Side-chain replacements in a minibinder against the DDE-1 domain of human Jerky protein homolog

A tryptophan at the very end of the target chain marks the binding site considered here. The target is the DDE-1 domain of human Jerky protein homolog, and the binder is a 78-residue minibinder. All structures and outcomes come from computation, and none has been measured experimentally.

Target sequence: KDRLTVLMCANATGSHRLKPLAIGKCSGPRAFKGIQHLPVAYKAQGNAWVDKEIFSDWFHHIFVPSVREHFRTIGLPEDSKAVLLLDSSRAHPQEAELVSSNVFTIFLPASVASLVQPMEQGIRRDFMRNFINPPVPLQGPHARYNMNDAIFSVACAWNAVPSHVFRRAW

Starting binder sequence: SLRYRSPDGELEIIGDPDEGTIQFHYKDGKEFEIDNKEPFAFFLSNKRAIRKLIRMLEDKNPEGDEKISKIIEILKNL

Predicted complex (target, then binder):
């Protein structure tokens, strides 16, 4: 059974969505040969898990630069604050590892995890709906839906979640 | 759960938002799974969103839990 884990990240309003991070078991998937630009970031991990090292690398090399680029794009000061919200009940690096100047992390205790869980489920449901009923319907036979098809479908479905779904969740 | 069946019957896709999974079932018995169980990571990048979170945390902290109070203090000093 082939498996892919996908991490998605966005600000509360949905105005800034990061490229999805996909984690698979293979470091050089055959389905990706000949592709110059993947629509997701890809990492390999033996069980296709988001482990502490992958999460820390994502934070420092994908999340932080993406946030700073977005601030520049919308004309905000370089030292604008950004706060990543994490559920303290999940496996992740320590807080001290998830800080970069004006970008840092707050771990929400389990007692208040209910603040974000309905938002996640609502957005995830819309994402999955886009996957199953995409804006451009899947055509023809699908006998060989491979990892490459899945990666592009993930990116397309993520980008298709309407901003009002994010605003409604918050 | 959400379901798609291809017209030729070769593929079924099942999305389960509660389990965080999208499963692909092929007619020949092959399977593929996308796991999104790790939830969406949210971030706050403006003062209005931060104030809203502060208010939500205060509403959930009538007993004055030390961990929640510390988070509120950090957010107020941003």

Each round alters the best design so far, called the reference, and is compared with it. Replacements always refer to the binder.

Round 1 makes F32W in strand 4, where the phenylalanine rests against target D2, R3, L4 and A150. Predicted binding improves, and the variant becomes the reference. The tryptophan keeps D2 and A150 and trades R3 and L4 for M147, while binder Y4 and D8 gain hydrogen bonds to target H142. The larger ring may suit the methionine, although the gain could also lie in those distant adjustments.

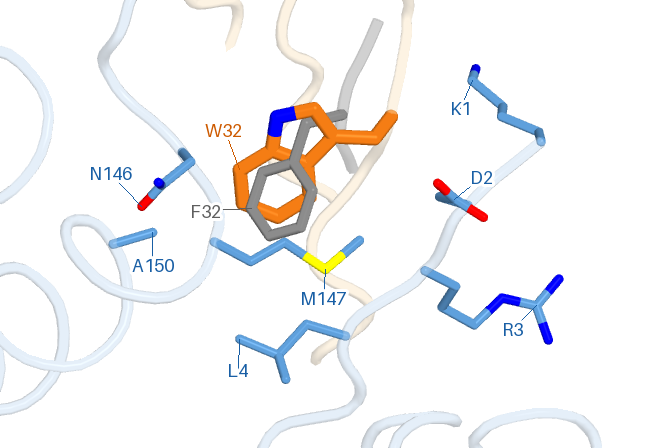
F32W near target D2, M147 and A150, with the old side chain gray, the new one orange and target residues blue. Dashes in these pictures mark polar contacts in a single prediction; the discussion ignores those that don't recur across predictions.

Round 2 makes D35K in strand 4. The aspartate touches target R3 and forms backbone hydrogen bonds with L4 and V6. All told, the variant is predicted to bind no differently, and D35 stays. Lysine keeps the same contacts despite its opposite charge, suggesting that the main chain does the work here.

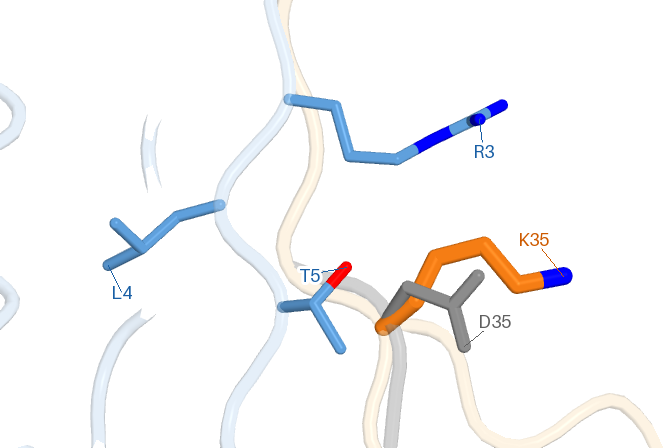
D35K with target R3, L4 and T5.

Round 3 makes P39N in the loop before strand 5. The proline lies against target V6, L7 and V50 and pairs with the backbone of M8. Predicted affinity rises slightly above the reference, and N39 is carried forward. Asparagine retains all of these partners except V6. A more flexible backbone may help the adjoining strand settle, but the local contacts show no clear cause.

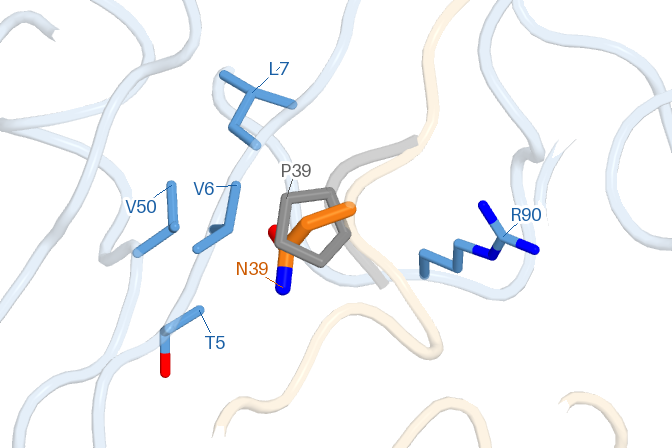
P39N with target V6, L7 and V50.

Round 4 makes K37S in the same loop, where the lysine backbone is hydrogen-bonded to target R124. Modelled binding parallels the reference, so K37 remains. Serine only grazes R90 and R124, while the backbone of binder P17 picks up a bond to R124, perhaps offsetting the one lost.

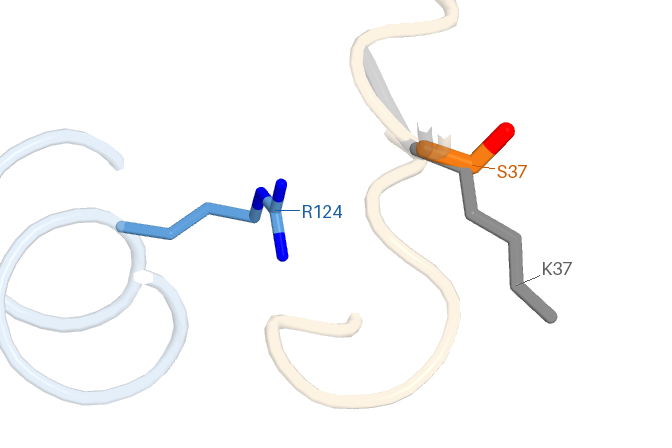
K37S with target R124.

Round 5 makes D35W, replacing the aspartate that touches target R3 and pairs with L4 and V6. Predicted binding is essentially unchanged, and the replacement is dropped. Tryptophan preserves these contacts and also reaches T5. With acidic, basic and aromatic residues faring alike, strand pairing again appears to be what counts.

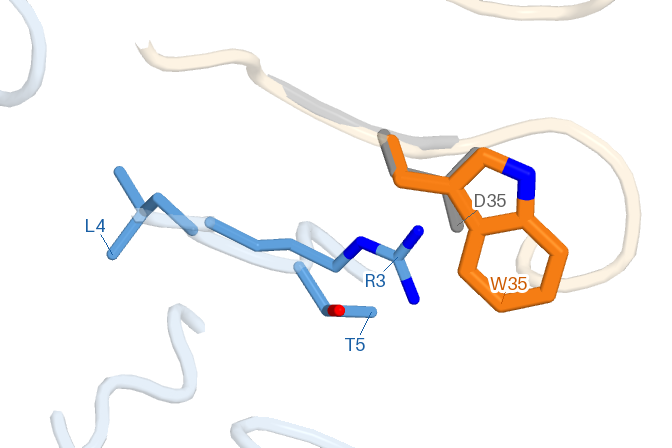
D35W with target R3, L4 and T5.

Round 6 makes A41H in strand 5. The alanine touches target C9 and shares backbone hydrogen bonds with M8 and A10. Overall, the variant is predicted to bind slightly more strongly, and it becomes the reference. Histidine keeps the backbone bonds and meets L7, F55 and L86 in place of C9. Its ring probably covers hydrophobic surface that a methyl group cannot reach.

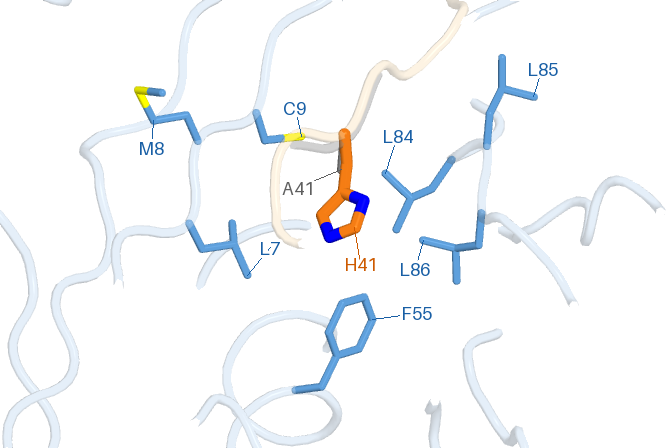
A41H with target L7, C9, F55 and L86.

Round 7 makes H41Y, exchanging the ring that now lies against target L7, F55 and L86. Computed affinity stays about level with the reference, and H41 is retained. Tyrosine holds those contacts, adds C9 and forms hydrogen bonds with R90 and H92. The new bonds may only repay the cost of stripping water from the polar groups.

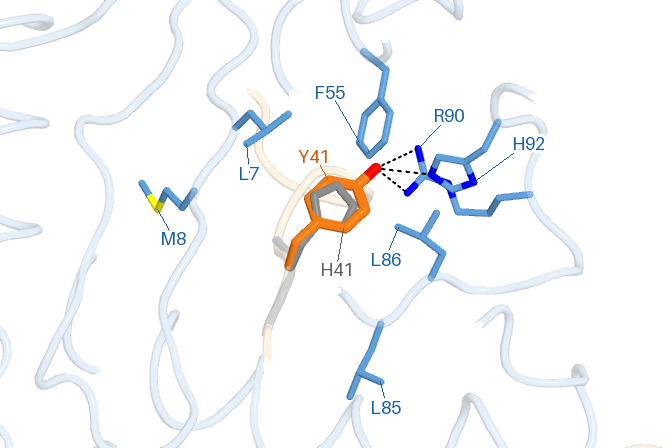
H41Y with target L7, F55, L86, R90 and H92.

Round 8 makes W32F, restoring the starting residue where tryptophan currently contacts target D2, N146, M147 and A150. Predicted binding parallels the reference, so W32 stays. Phenylalanine loses N146, regains R3 and L4, and this time also reaches M147. Any advantage of tryptophan thus seems to depend on the surrounding design, and either ring serves in this one.

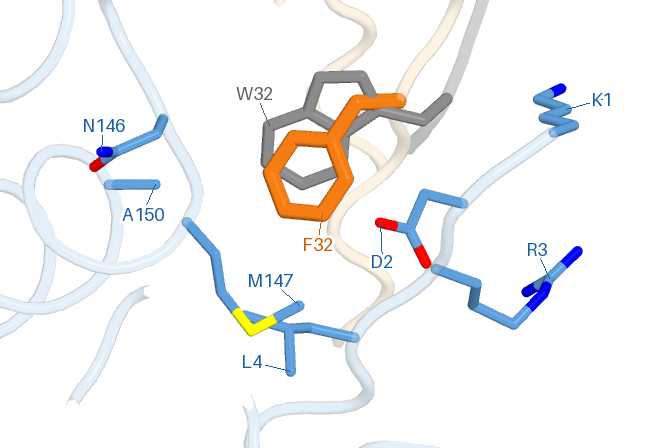
W32F with target D2, R3, L4, M147 and A150.

Round 9 combines G15A in strand 2, F43Y in strand 5 and N46D in the following loop. The glycine and asparagine hardly reach target M128 and T13, respectively. The phenylalanine sits among target C9, A10, N11, H16, L18, F63, V67 and L84, with backbone bonds to A10 and A12. Predicted binding improves, and all three replacements are carried forward.

Binder A15 now rests on target M128 and I132, while D46 only skims A12 and T13. Y43 gives up C9 and the bond to A12, but adds A82 and a hydrogen bond to H16. Both the added methyl group on a hydrophobic surface and the hydroxyl beside a histidine are plausible contributors, though no replacement is tested alone.

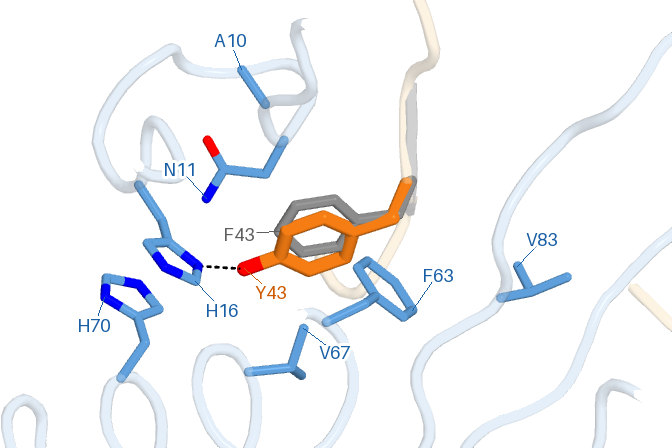
F43Y with target N11, H16, F63 and V67.

Round 10 makes Y4V in strand 1. The tyrosine contacts target I132 and L138 and is hydrogen-bonded to H142. On balance, the variant is expected to bind no differently, and Y4 is kept. Valine touches only I132, but binder L2 now meets that residue too. Either the tyrosine's extra contacts add little or small shifts elsewhere compensate.

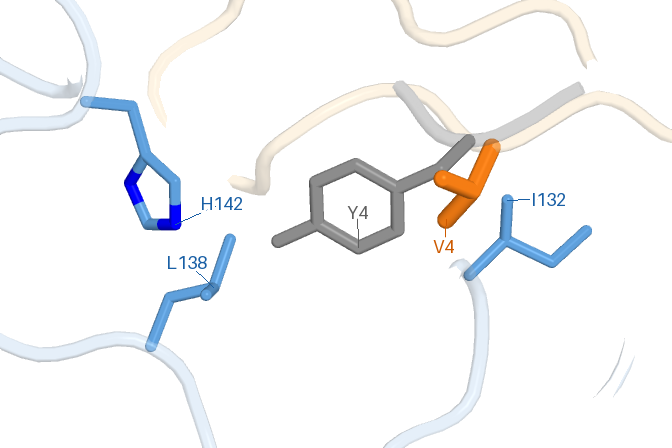
Y4V with target I132, L138 and H142.

Round 11 combines D16M, I34F and H41W, in strands 2, 4 and 5. The aspartate scarcely meets target M128, the isoleucine lies against L4, V6 and F131, and the histidine against L7, F55 and L86. Predicted affinity sinks below the reference, and none of the three is kept.

Binder M16 stays at the fringe, and W41 adds target H92 to the histidine's contacts. F34 keeps target V6 but exchanges L4 and F131 for M8, F127 and V154. Extra bulk at position 34 or 41 may strain the fit of the paired strands, but the loss cannot be assigned to one replacement.

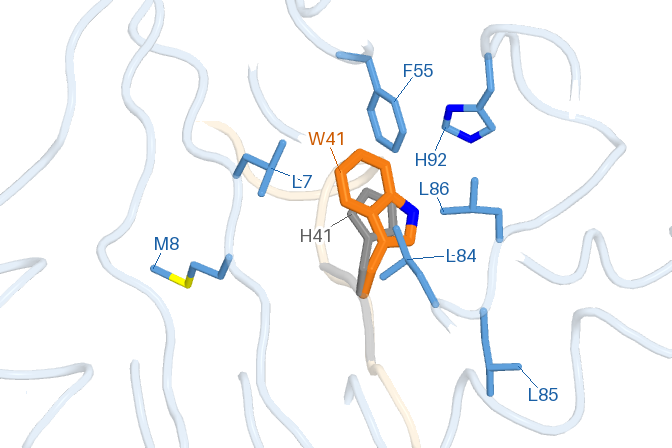
H41W with target L7, F55, L86 and H92.

Round 12 makes D16F, at the aspartate that brushes target M128. Modelled binding matches the reference, and D16 remains. Phenylalanine engages M128 just as faintly, as did methionine, so this position probably offers a hydrophobic side chain little to cover.

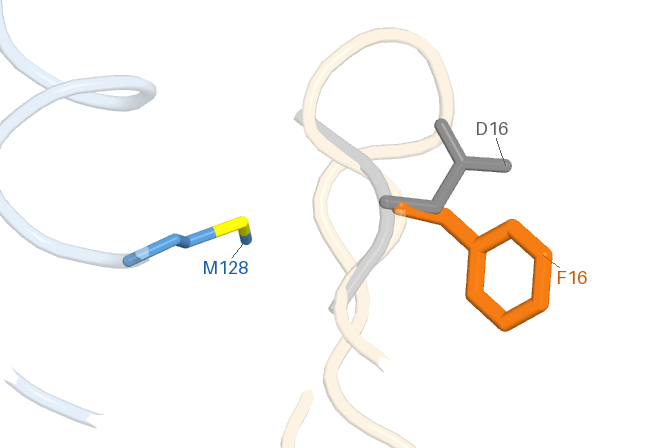
D16F with target M128.

Round 13 makes G20L in strand 3, where the glycine has marginal contact with target R124 and M128. Predicted binding is about the same, and G20 stays. Leucine lies against R124, while binder Y4 shifts from target I132, L138 and H142 to P134 and P135. Contact with a flexible, charged arginine may be worth little, or the rearrangement may cancel it.

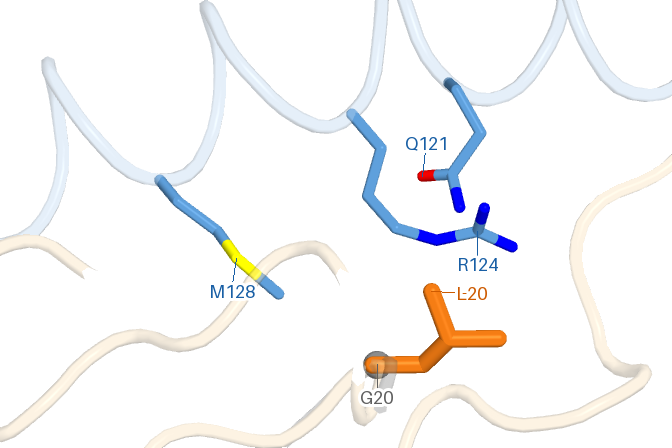
G20L with target Q121, R124 and M128.

Round 14 makes F40M in strand 5, where the phenylalanine sits among target E120, I123, R124 and W158. All told, the variant is predicted to bind about as strongly as the reference, which keeps F40. Methionine reaches the same residues and also M8, suggesting that this pocket accepts a sizeable hydrophobic side chain with or without a ring.

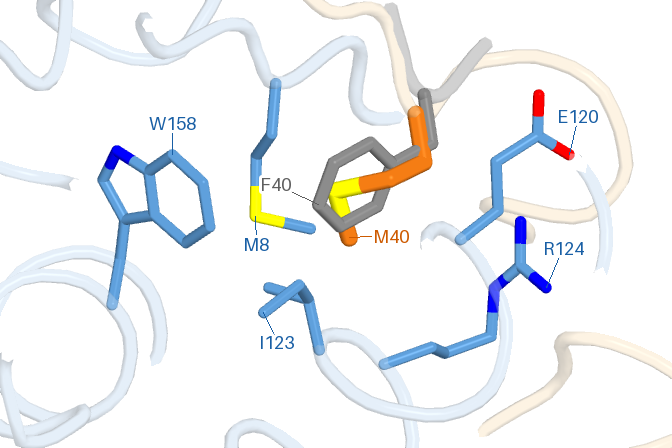
F40M with target M8, E120, I123, R124 and W158.

The best design overall is the one from round 9, carrying G15A, F32W, P39N, A41H, F43Y and N46D. Its predicted binding is far better than that of the start, and its interface is modelled with confidence.

Final binder sequence: SLRYRSPDGELEIIADPDEGTIQFHYKDGKEWEIDNKENFHFYLSDKRAIRKLIRMLEDKNPEGDEKISKIIEILKNL

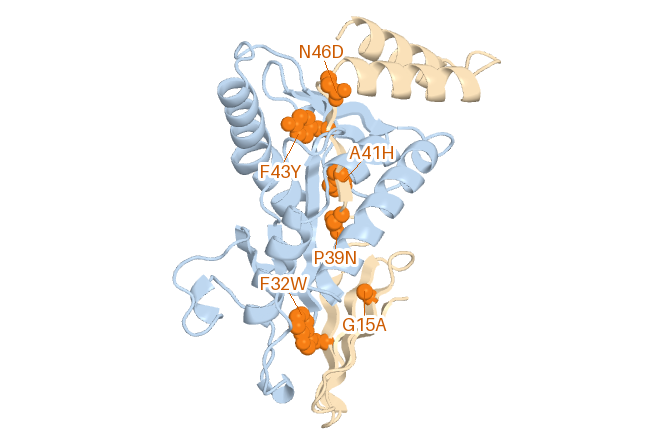
The whole final complex, with the target pale blue, the binder pale orange and side chains that differ from the start as orange spheres.

The predictions favor a binder that pairs its backbone with the target's strands. Binder positions 33, 35, 39, 41 and 43 bond along the target stretch from D2 to A10, while positions 42 and 44 pair with target L85 and V83. Hydrophobic contacts, left unvaried here, surround this pairing. Binder F42 and L44 meet the target's terminal tryptophan, W170, binder I22 and F24 cover target F131, and the binder helices lie over target I106, V112 and L115.

Among the varied positions, the predictions favor an aromatic ring at 32 that reaches target M147, phenylalanine or methionine at 40, and histidine or tyrosine at 41 against target L7, F55 and L86. Asparagine has a slight edge over proline at 39. Alanine at 15, tyrosine at 43 and aspartate at 46 are favored as a set. The replacements tried singly at 4, 16, 20, 35 and 37 bring no predicted benefit, even where they add contacts. The combination to avoid is methionine at 16 with phenylalanine at 34 and tryptophan at 41, which enlarges two side chains already in close contact with the target.